The starting design is an 85-residue helical minibinder that rests mainly by its third and fourth helices against a ferritin/DPS domain-containing protein from a viral metagenome. All structures and binding changes described here are computed from predicted interfaces, not measured.

Target sequence: MRYTKGNKMNTTNKTRRQKSHVNSLSKSNKTYSHQNIVSMFLQMLNTVKLYHWKTTSYAEHKATDELYSKLNESIDTFVETMLGKTGSRVNLTNTRSIPLLDYTDLNHFKKAVEIAKQFLINMGTDAILKSNTNTDLLNIRDEILGHLNQFTYLLTFK

Starting binder sequence: PSKEELKEKIIDKMMESAEFILEQAKKKGKATDKIEELKEKVENSDDPNEIDAFALMNMFLMLDLSDSPVIDELYEVYKALQAAQ

Co-folded model of the target and the binder:
């Protein structure tokens, strides 16, 4: 039953659920559209750079410096490969902005990193990206994920 | 837990999360239109793979709600479902 206005526990109007089911079979997920991939990658880069400037830990400062450099290179390769396969350019006119995740607390920053890792992991389940024609993109995705996992290890140092 | 049980559990957690985020956005005077769109999508779906869980998690981050146990619970159920698929 829905949480909507109806107040009522009901198996719902079957028409709405049937329509939703048909749509899921016919359509690729927006999570991994070109626009959202680019937006999330830029958000990752900005989040890391901001924390790099805000941390008072020398170890964190050095680790985020290295992470930013590796992410920037791998993300550029991913986006260039993606656009080269489709012959397109990035267009963010619908978005026009990306959020700034500005953290002073390591635990909040680490949660953002873990969510970024999950975004990369789940990319392999996307109906379009999981095609065997996209193993090149998923290989680059693995490199980006590896940088984040190595970074998590480096954060255990003082 | 079965794959079908996890799918029901993640939809329930996504709904709880959307309601929590909406409540917090209203308290903070933030725009709610994107949150309401996502809540409606959760309400009208019986397949969690149609719902962008990362959009929900990102809304927690944007509203500085990452300390809430609600995001932790959503994240754990989401991971369990992905491992079962």
């Amino acid at each position: 039953m829905r949480y909507t206005k109806g107040n009522k526990m009901n198996t719902t109007n079957k028409t709405r659920r049937q329509k939703s089911h048909v749509n899921s079979l016919s359509k690729s997920n927006k999570t991994y559209s070109h626009q959202n991939i680019v937006s999330m990658f830029l958000q990752m880069l900005n989040t890391v750079k901001l924390y790099h400037w805000k941390t008072t830990s020398y170890a964190e400062h050095k680790a985020t410096d290295e992470l930013y450099s590796k992410l920037n290179e791998s993300i550029d390769t991913f986006v260039e490969t993606m656009l080269g396969k489709t012959g397109s350019r990035v267009n963010l006119t619908n978005t026009r902005s990306i959020p700034l995740l500005d953290y002073t607390d390591l635990n909040h920053f680490k949660k953002a990193v873990e969510i970024a890792k999950q975004f990369l992991i789940n990319m392999g389940t996307d109906a379009i990206l999981k095609s065997n024609t996209n193993t090149d993109l998923l290989n680059i995705r693995d490199e980006i994920l590896g940088h984040l996992n190595q970074f998590t290890y480096l954060l255990t140092f003082k | 837990p079965s794959k079908e049980e996890l799918k029901e559990k993640i939809i329930d957690k996504m709904m709880e999360s959307a309601e929590f985020i909406l409540e917090q956005a209203k308290k903070k005077g933030k725009a709610t239109d994107k949150i309401e769109e996502l809540k409606e999508k959760v309400e009208n779906s019986d397949d969690p793979n149609e719902i962008d869980a990362f959009a929900l998690m990102n809304m927690f981050l944007m509203l500085d709600l990452s300390d809430s146990p609600v995001i932790d619970e959503l994240y754990e159920v989401y991971k369990a479902l992905q491992a079962a698929q």

On binder helix 3, F54 lies against target Q118, F119 and N122, while M57, L61 and M62 cover a nonpolar patch formed by target P99, L101, A112 and I115. The following loop hydrogen-bonds to target H108 and K111. Helix 4 runs alongside target Q118 and N122, and its D72 forms a salt bridge with target K111. This design is the current lead at the outset, and each variant is built on the lead of the moment.

The double substitution N58Y/L61Q lowers predicted affinity. Binder Y58 trades a hydrogen bond to target Q43 for bonds to the backbone of target N36 and M40. Binder Q61 takes over Q43 but loses target A112, and the pose shifts. A polar amide may suit the nonpolar patch poorly, though either substitution could be responsible.

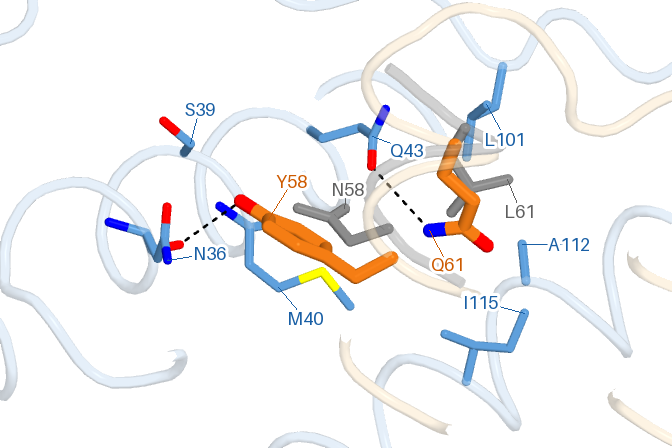
N58Y/L61Q near target N36, M40, Q43 and L101, with the old binder laid onto the new pose (old side chains gray, new ones orange, target residues blue). These views use one predicted model apiece and draw its polar contacts as dashes; the discussion ignores those that don't recur across predictions.

Predicted affinity after S66T stands about level with that of the current lead, which is retained. The pose shifts, but this loop position keeps its backbone hydrogen bond with target K111, and the added methyl group appears to offer little.

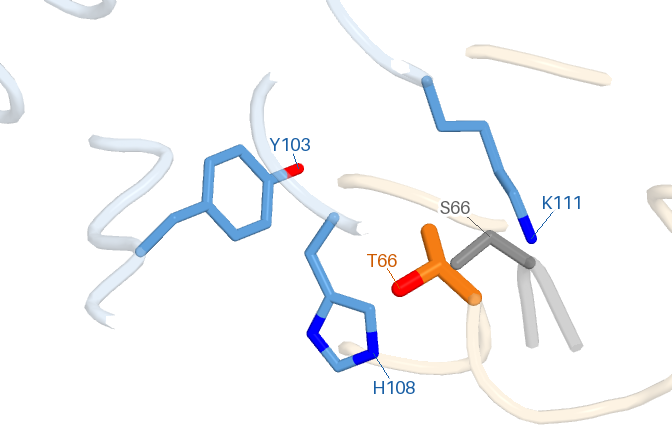
S66T beside target Y103, H108 and K111.

With E50A introduced, modelled affinity falls sharply, and the binder can no longer be placed with confidence. The original loop glutamate has no steady contact with the target, so the contacts do not explain the loss.

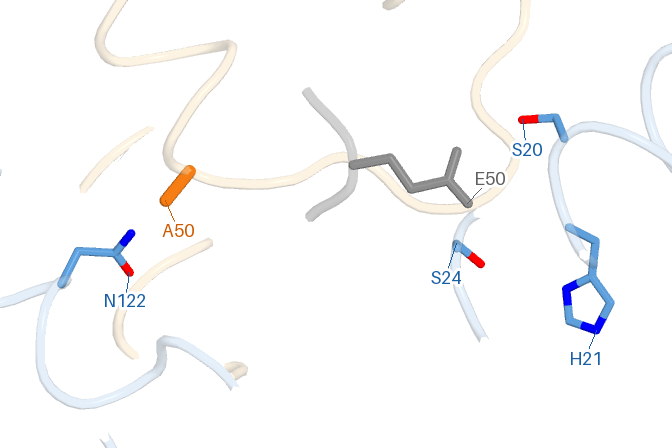
E50A laid onto the earlier pose, with target S20, H21, S24 and N122.

Y75L raises predicted affinity greatly. On helix 4, the tyrosine lies against target Q118, whereas the leucine meets target I115. The pose adjusts, and binder S66 gains packing against target K111. A smaller aliphatic side chain probably fits better beside the isoleucine and lets the helices settle together. This variant becomes the current lead.

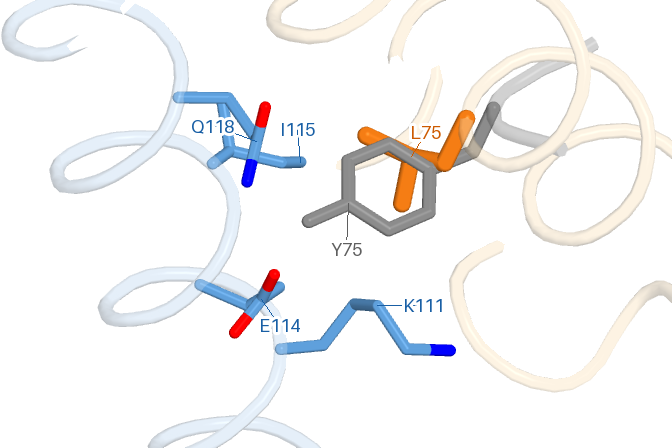
Y75L among target K111, E114, I115 and Q118.

Computed affinity after D52E stands far below that of the current lead. The loop aspartate rests on target T31, while the glutamate variant has no reliable placement. Since the charge is conserved, the extra length is the likely difficulty.

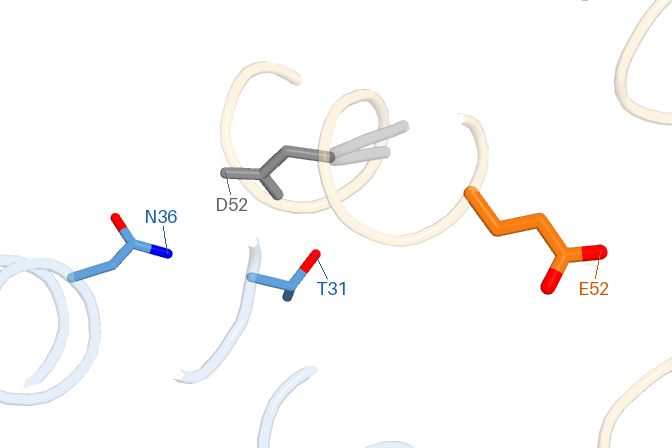
D52E laid onto the earlier pose, near target T31 and N36.

With F54L/L61E introduced, predicted affinity drops steeply, and no dependable pose emerges. The pair removes an aromatic ring from target T31, Q118, F119 and N122, and puts a charge where leucine meets target L101, A112 and I115. Either could undermine the grip of helix 3.

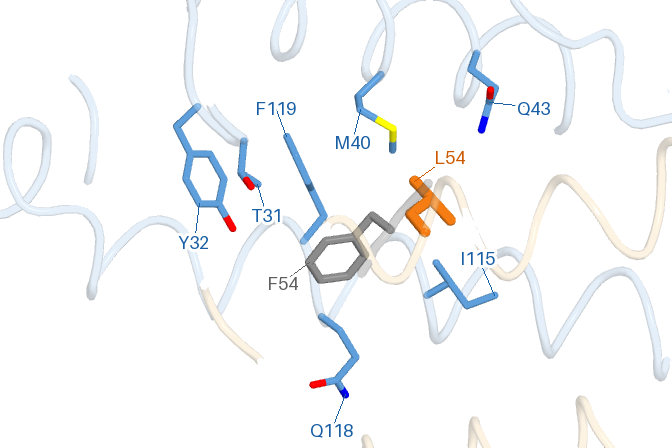
F54L with target T31, Y32, Q118 and F119.

E50M lowers modelled affinity severely and leaves the binder's placement uncertain. In the current lead, binder E50 only grazes target N23. That both alanine and methionine fare badly suggests a role for its charge or polarity that direct contacts do not reveal.

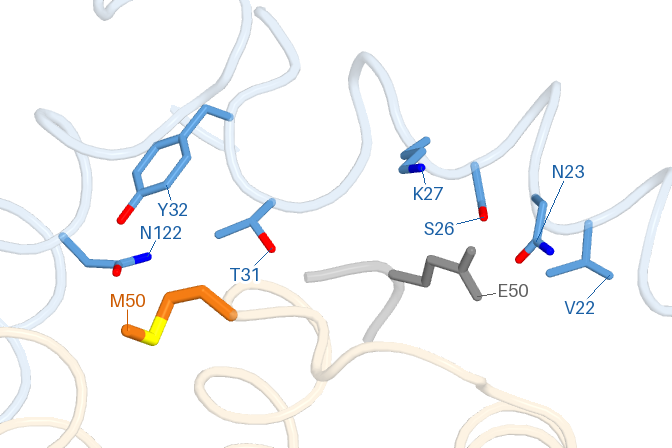
E50M laid onto the earlier pose, near target N23, S26, K27 and T31.

Expected affinity after D67P is below that of the current lead. The aspartate packs against target H108 and hydrogen-bonds to it, while proline finds no steady partner. In the shifted pose, binder Y78 gains target Q118 as binder K79 loses it, and binder S66 lets go of target K111. Proline restricts the backbone and lacks an amide hydrogen, so it may disturb the whole loop.

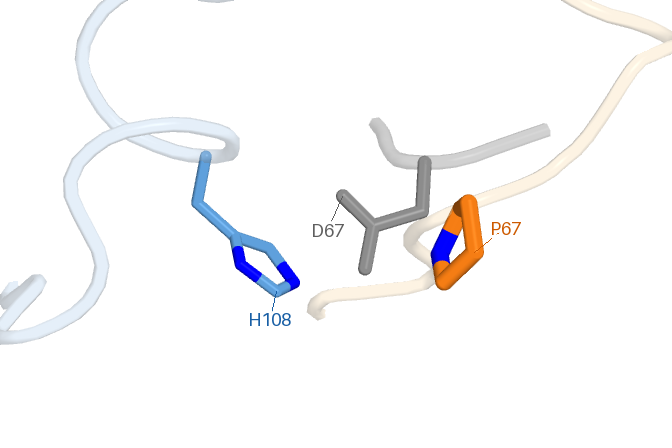
D67P beside target H108.

With I71L introduced, predicted affinity rises. The isoleucine on helix 4 only brushes target K111 and I115, but leucine packs against K111. As the pose shifts, binder S66 also reaches target H108, and binder K79 reaches target E114. Moving the branch point outward plausibly brings the side chain against the lysine's hydrocarbon stem. I71L joins Y75L in the current lead.

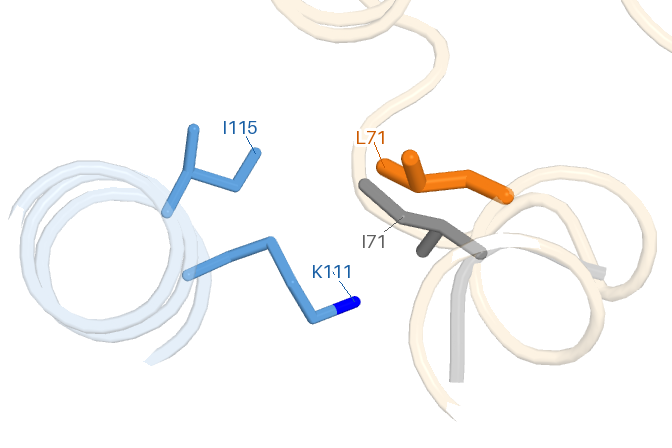
I71L beside target K111 and I115.

E8R/L61V greatly lowers computed affinity. Binder position 8, on helix 1, has no steady target contact before or after. Binder V61 touches target Y103 in place of L101, A112 and I115. The shifted binder gains backbone hydrogen bonds with target T31 but loses the bonds from its N58 and D67 to target Q43 and H108. Valine may be too short to fill leucine's place, although its effect is not isolated.

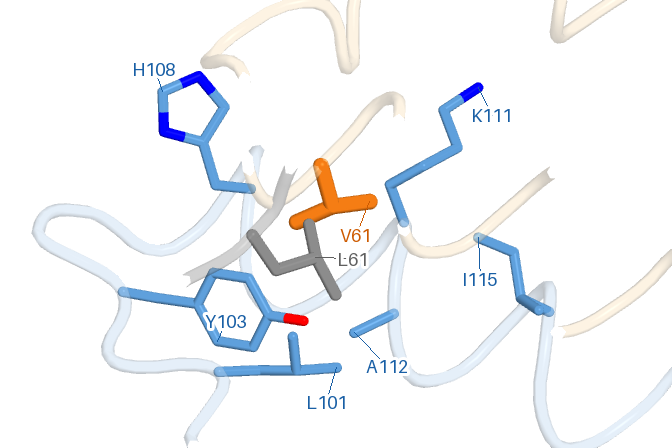
L61V among target L101, Y103, A112 and I115.

Predicted affinity after D52A stands far below that of the current lead. The binder adopts a different pose, in which alanine has left target T31 and only skims target N122. Together with D52E, this suggests that the loop needs a side chain of aspartate's particular size and polarity.

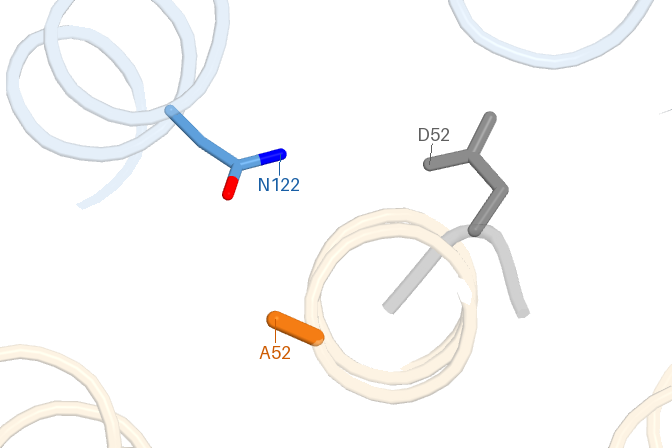
D52A near target N122, with the old binder laid onto the new pose.

With M62E introduced, modelled affinity holds roughly steady, and the current lead is kept. Glutamate rests on target P99 as methionine does, perhaps through its methylene groups. Binder D67 loses its contacts with target H108, which hints that their loss alone does not account for the cost of D67P.

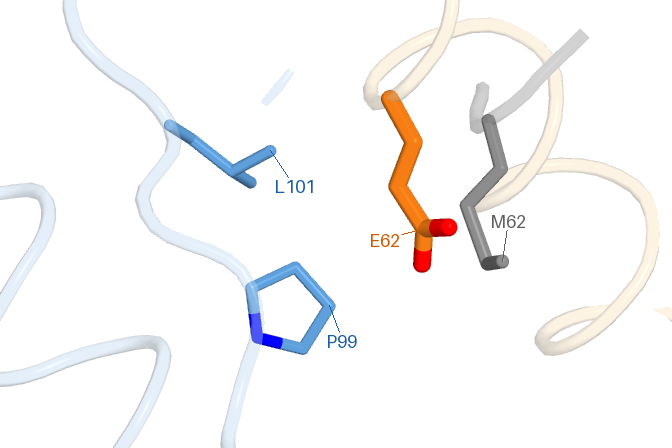
M62E beside target P99 and L101.

E8K/L61E cuts predicted affinity sharply. Binder position 8 again has no steady target partner. Binder E61 keeps target L101 and hydrogen-bonds to target Y103, but gives up A112 and I115, and the shift separates binder K79 from target E114. A hydrogen bond probably cannot repay the cost of placing a carboxylate on a nonpolar surface, though E8K may also contribute.

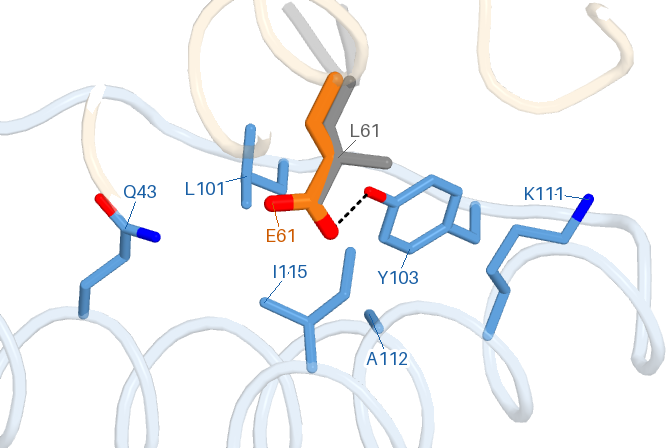
L61E among target L101, Y103, A112 and I115.

Computed affinity after Q82H is about level with that of the current lead, so the substitution is not carried forward. Histidine preserves the hydrogen bond to target N122, while its packing moves from that residue to target I121 and T125. Binder L75 gains target E114 and Q118, and binder K79 loses Q118. These exchanges appear to balance.

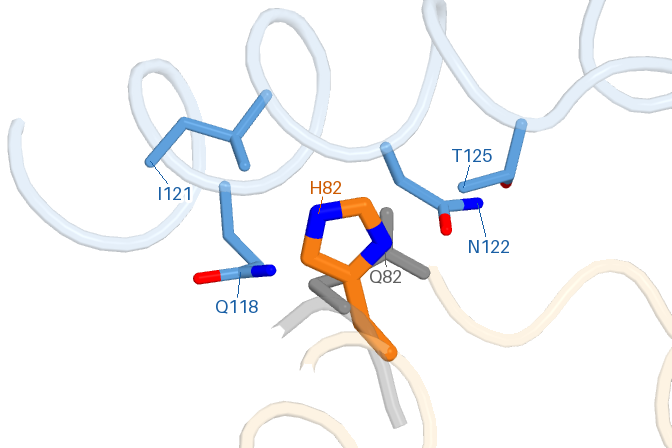
Q82H with target Q118, I121, N122 and T125.

With I10M/Y78Q introduced, predicted affinity rises. Binder position 10 makes no steady target contact as either residue. Binder Y78 packs against target N122 and hydrogen-bonds to it, whereas Q78 bonds to target Q118. Binder L75 gains packing on target Q118 and binder Q82 on target I121, while binder K79 loses packing on target E114 and Q82 loses its bond to target N122. The slimmer glutamine may help helix 4 seat itself, but an effect of M10 within the binder cannot be excluded. Both substitutions enter the current lead.

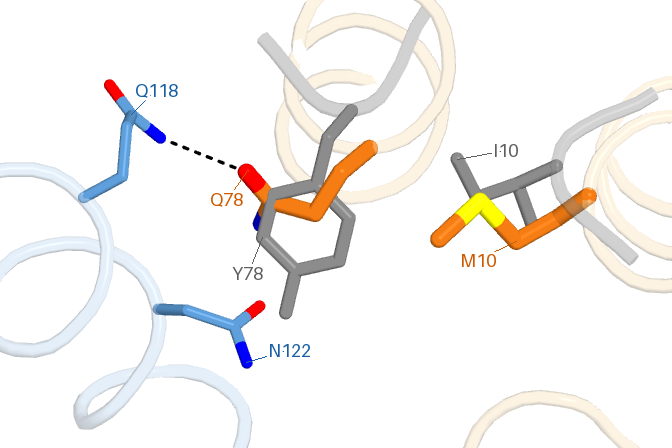
I10M/Y78Q, with target Q118 and N122.

F54S lowers expected affinity. Serine still touches target Q118 and F119 but no longer reaches target T31 or N122. The pose shifts, bringing binder M57 against target Q118 and binder N58 against target M40, while binder D52 loses a hydrogen bond to target N36. The broad phenyl ring seems to bridge the target's loop and helix in a way that serine cannot.

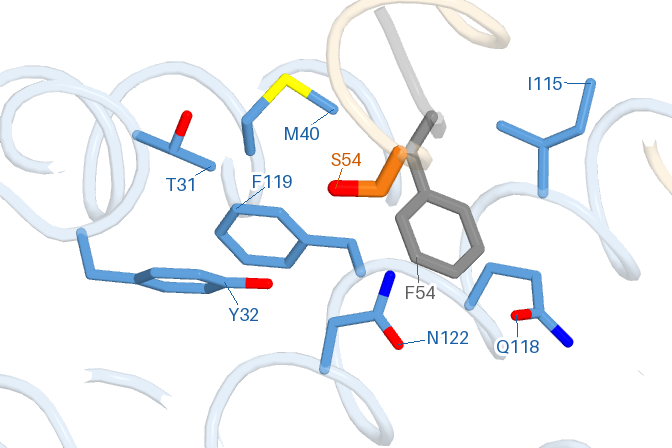
F54S among target T31, Q118, F119 and N122.

The best design overall carries I10M/I71L/Y75L/Y78Q. Its interface is modelled with confidence, and its predicted binding is far better than that of the start.

Final binder sequence: PSKEELKEKMIDKMMESAEFILEQAKKKGKATDKIEELKEKVENSDDPNEIDAFALMNMFLMLDLSDSPVLDELLEVQKALQAAQ

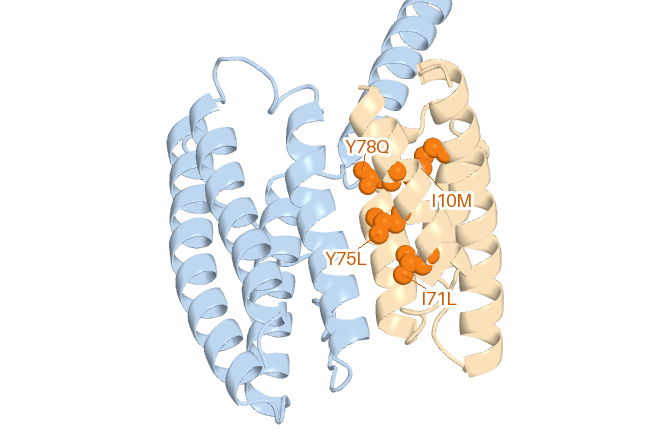
The final complex, with the target pale blue, the binder pale orange and the side chains of I10M/I71L/Y75L/Y78Q as orange spheres.

Against this target, the predictions favor a nonpolar center on binder helix 3: an aromatic F54 against target Q118 and F119, and a full-length L61 against target L101, A112 and I115. On helix 4 they favor leucines at 71 and 75, lying along the target helix from K111 to Q118, and a hydrogen-bonding Q78, at least when paired with M10. Polar contacts surround this center, joining binder D52 to target N36, binder N58 to target Q43, and binder D72 and K79 to the opposite charges of target K111 and E114.

The predictions also favor keeping the binder's acidic loop residues E50 and D52, while positions 62, 66 and 82 each tolerate the one alternative tried. They argue against proline at 67, a small polar residue at 54 and a bulky tyrosine at 75. Shorter, polar or charged replacements for L61 also look best avoided, although each is seen only alongside a second substitution.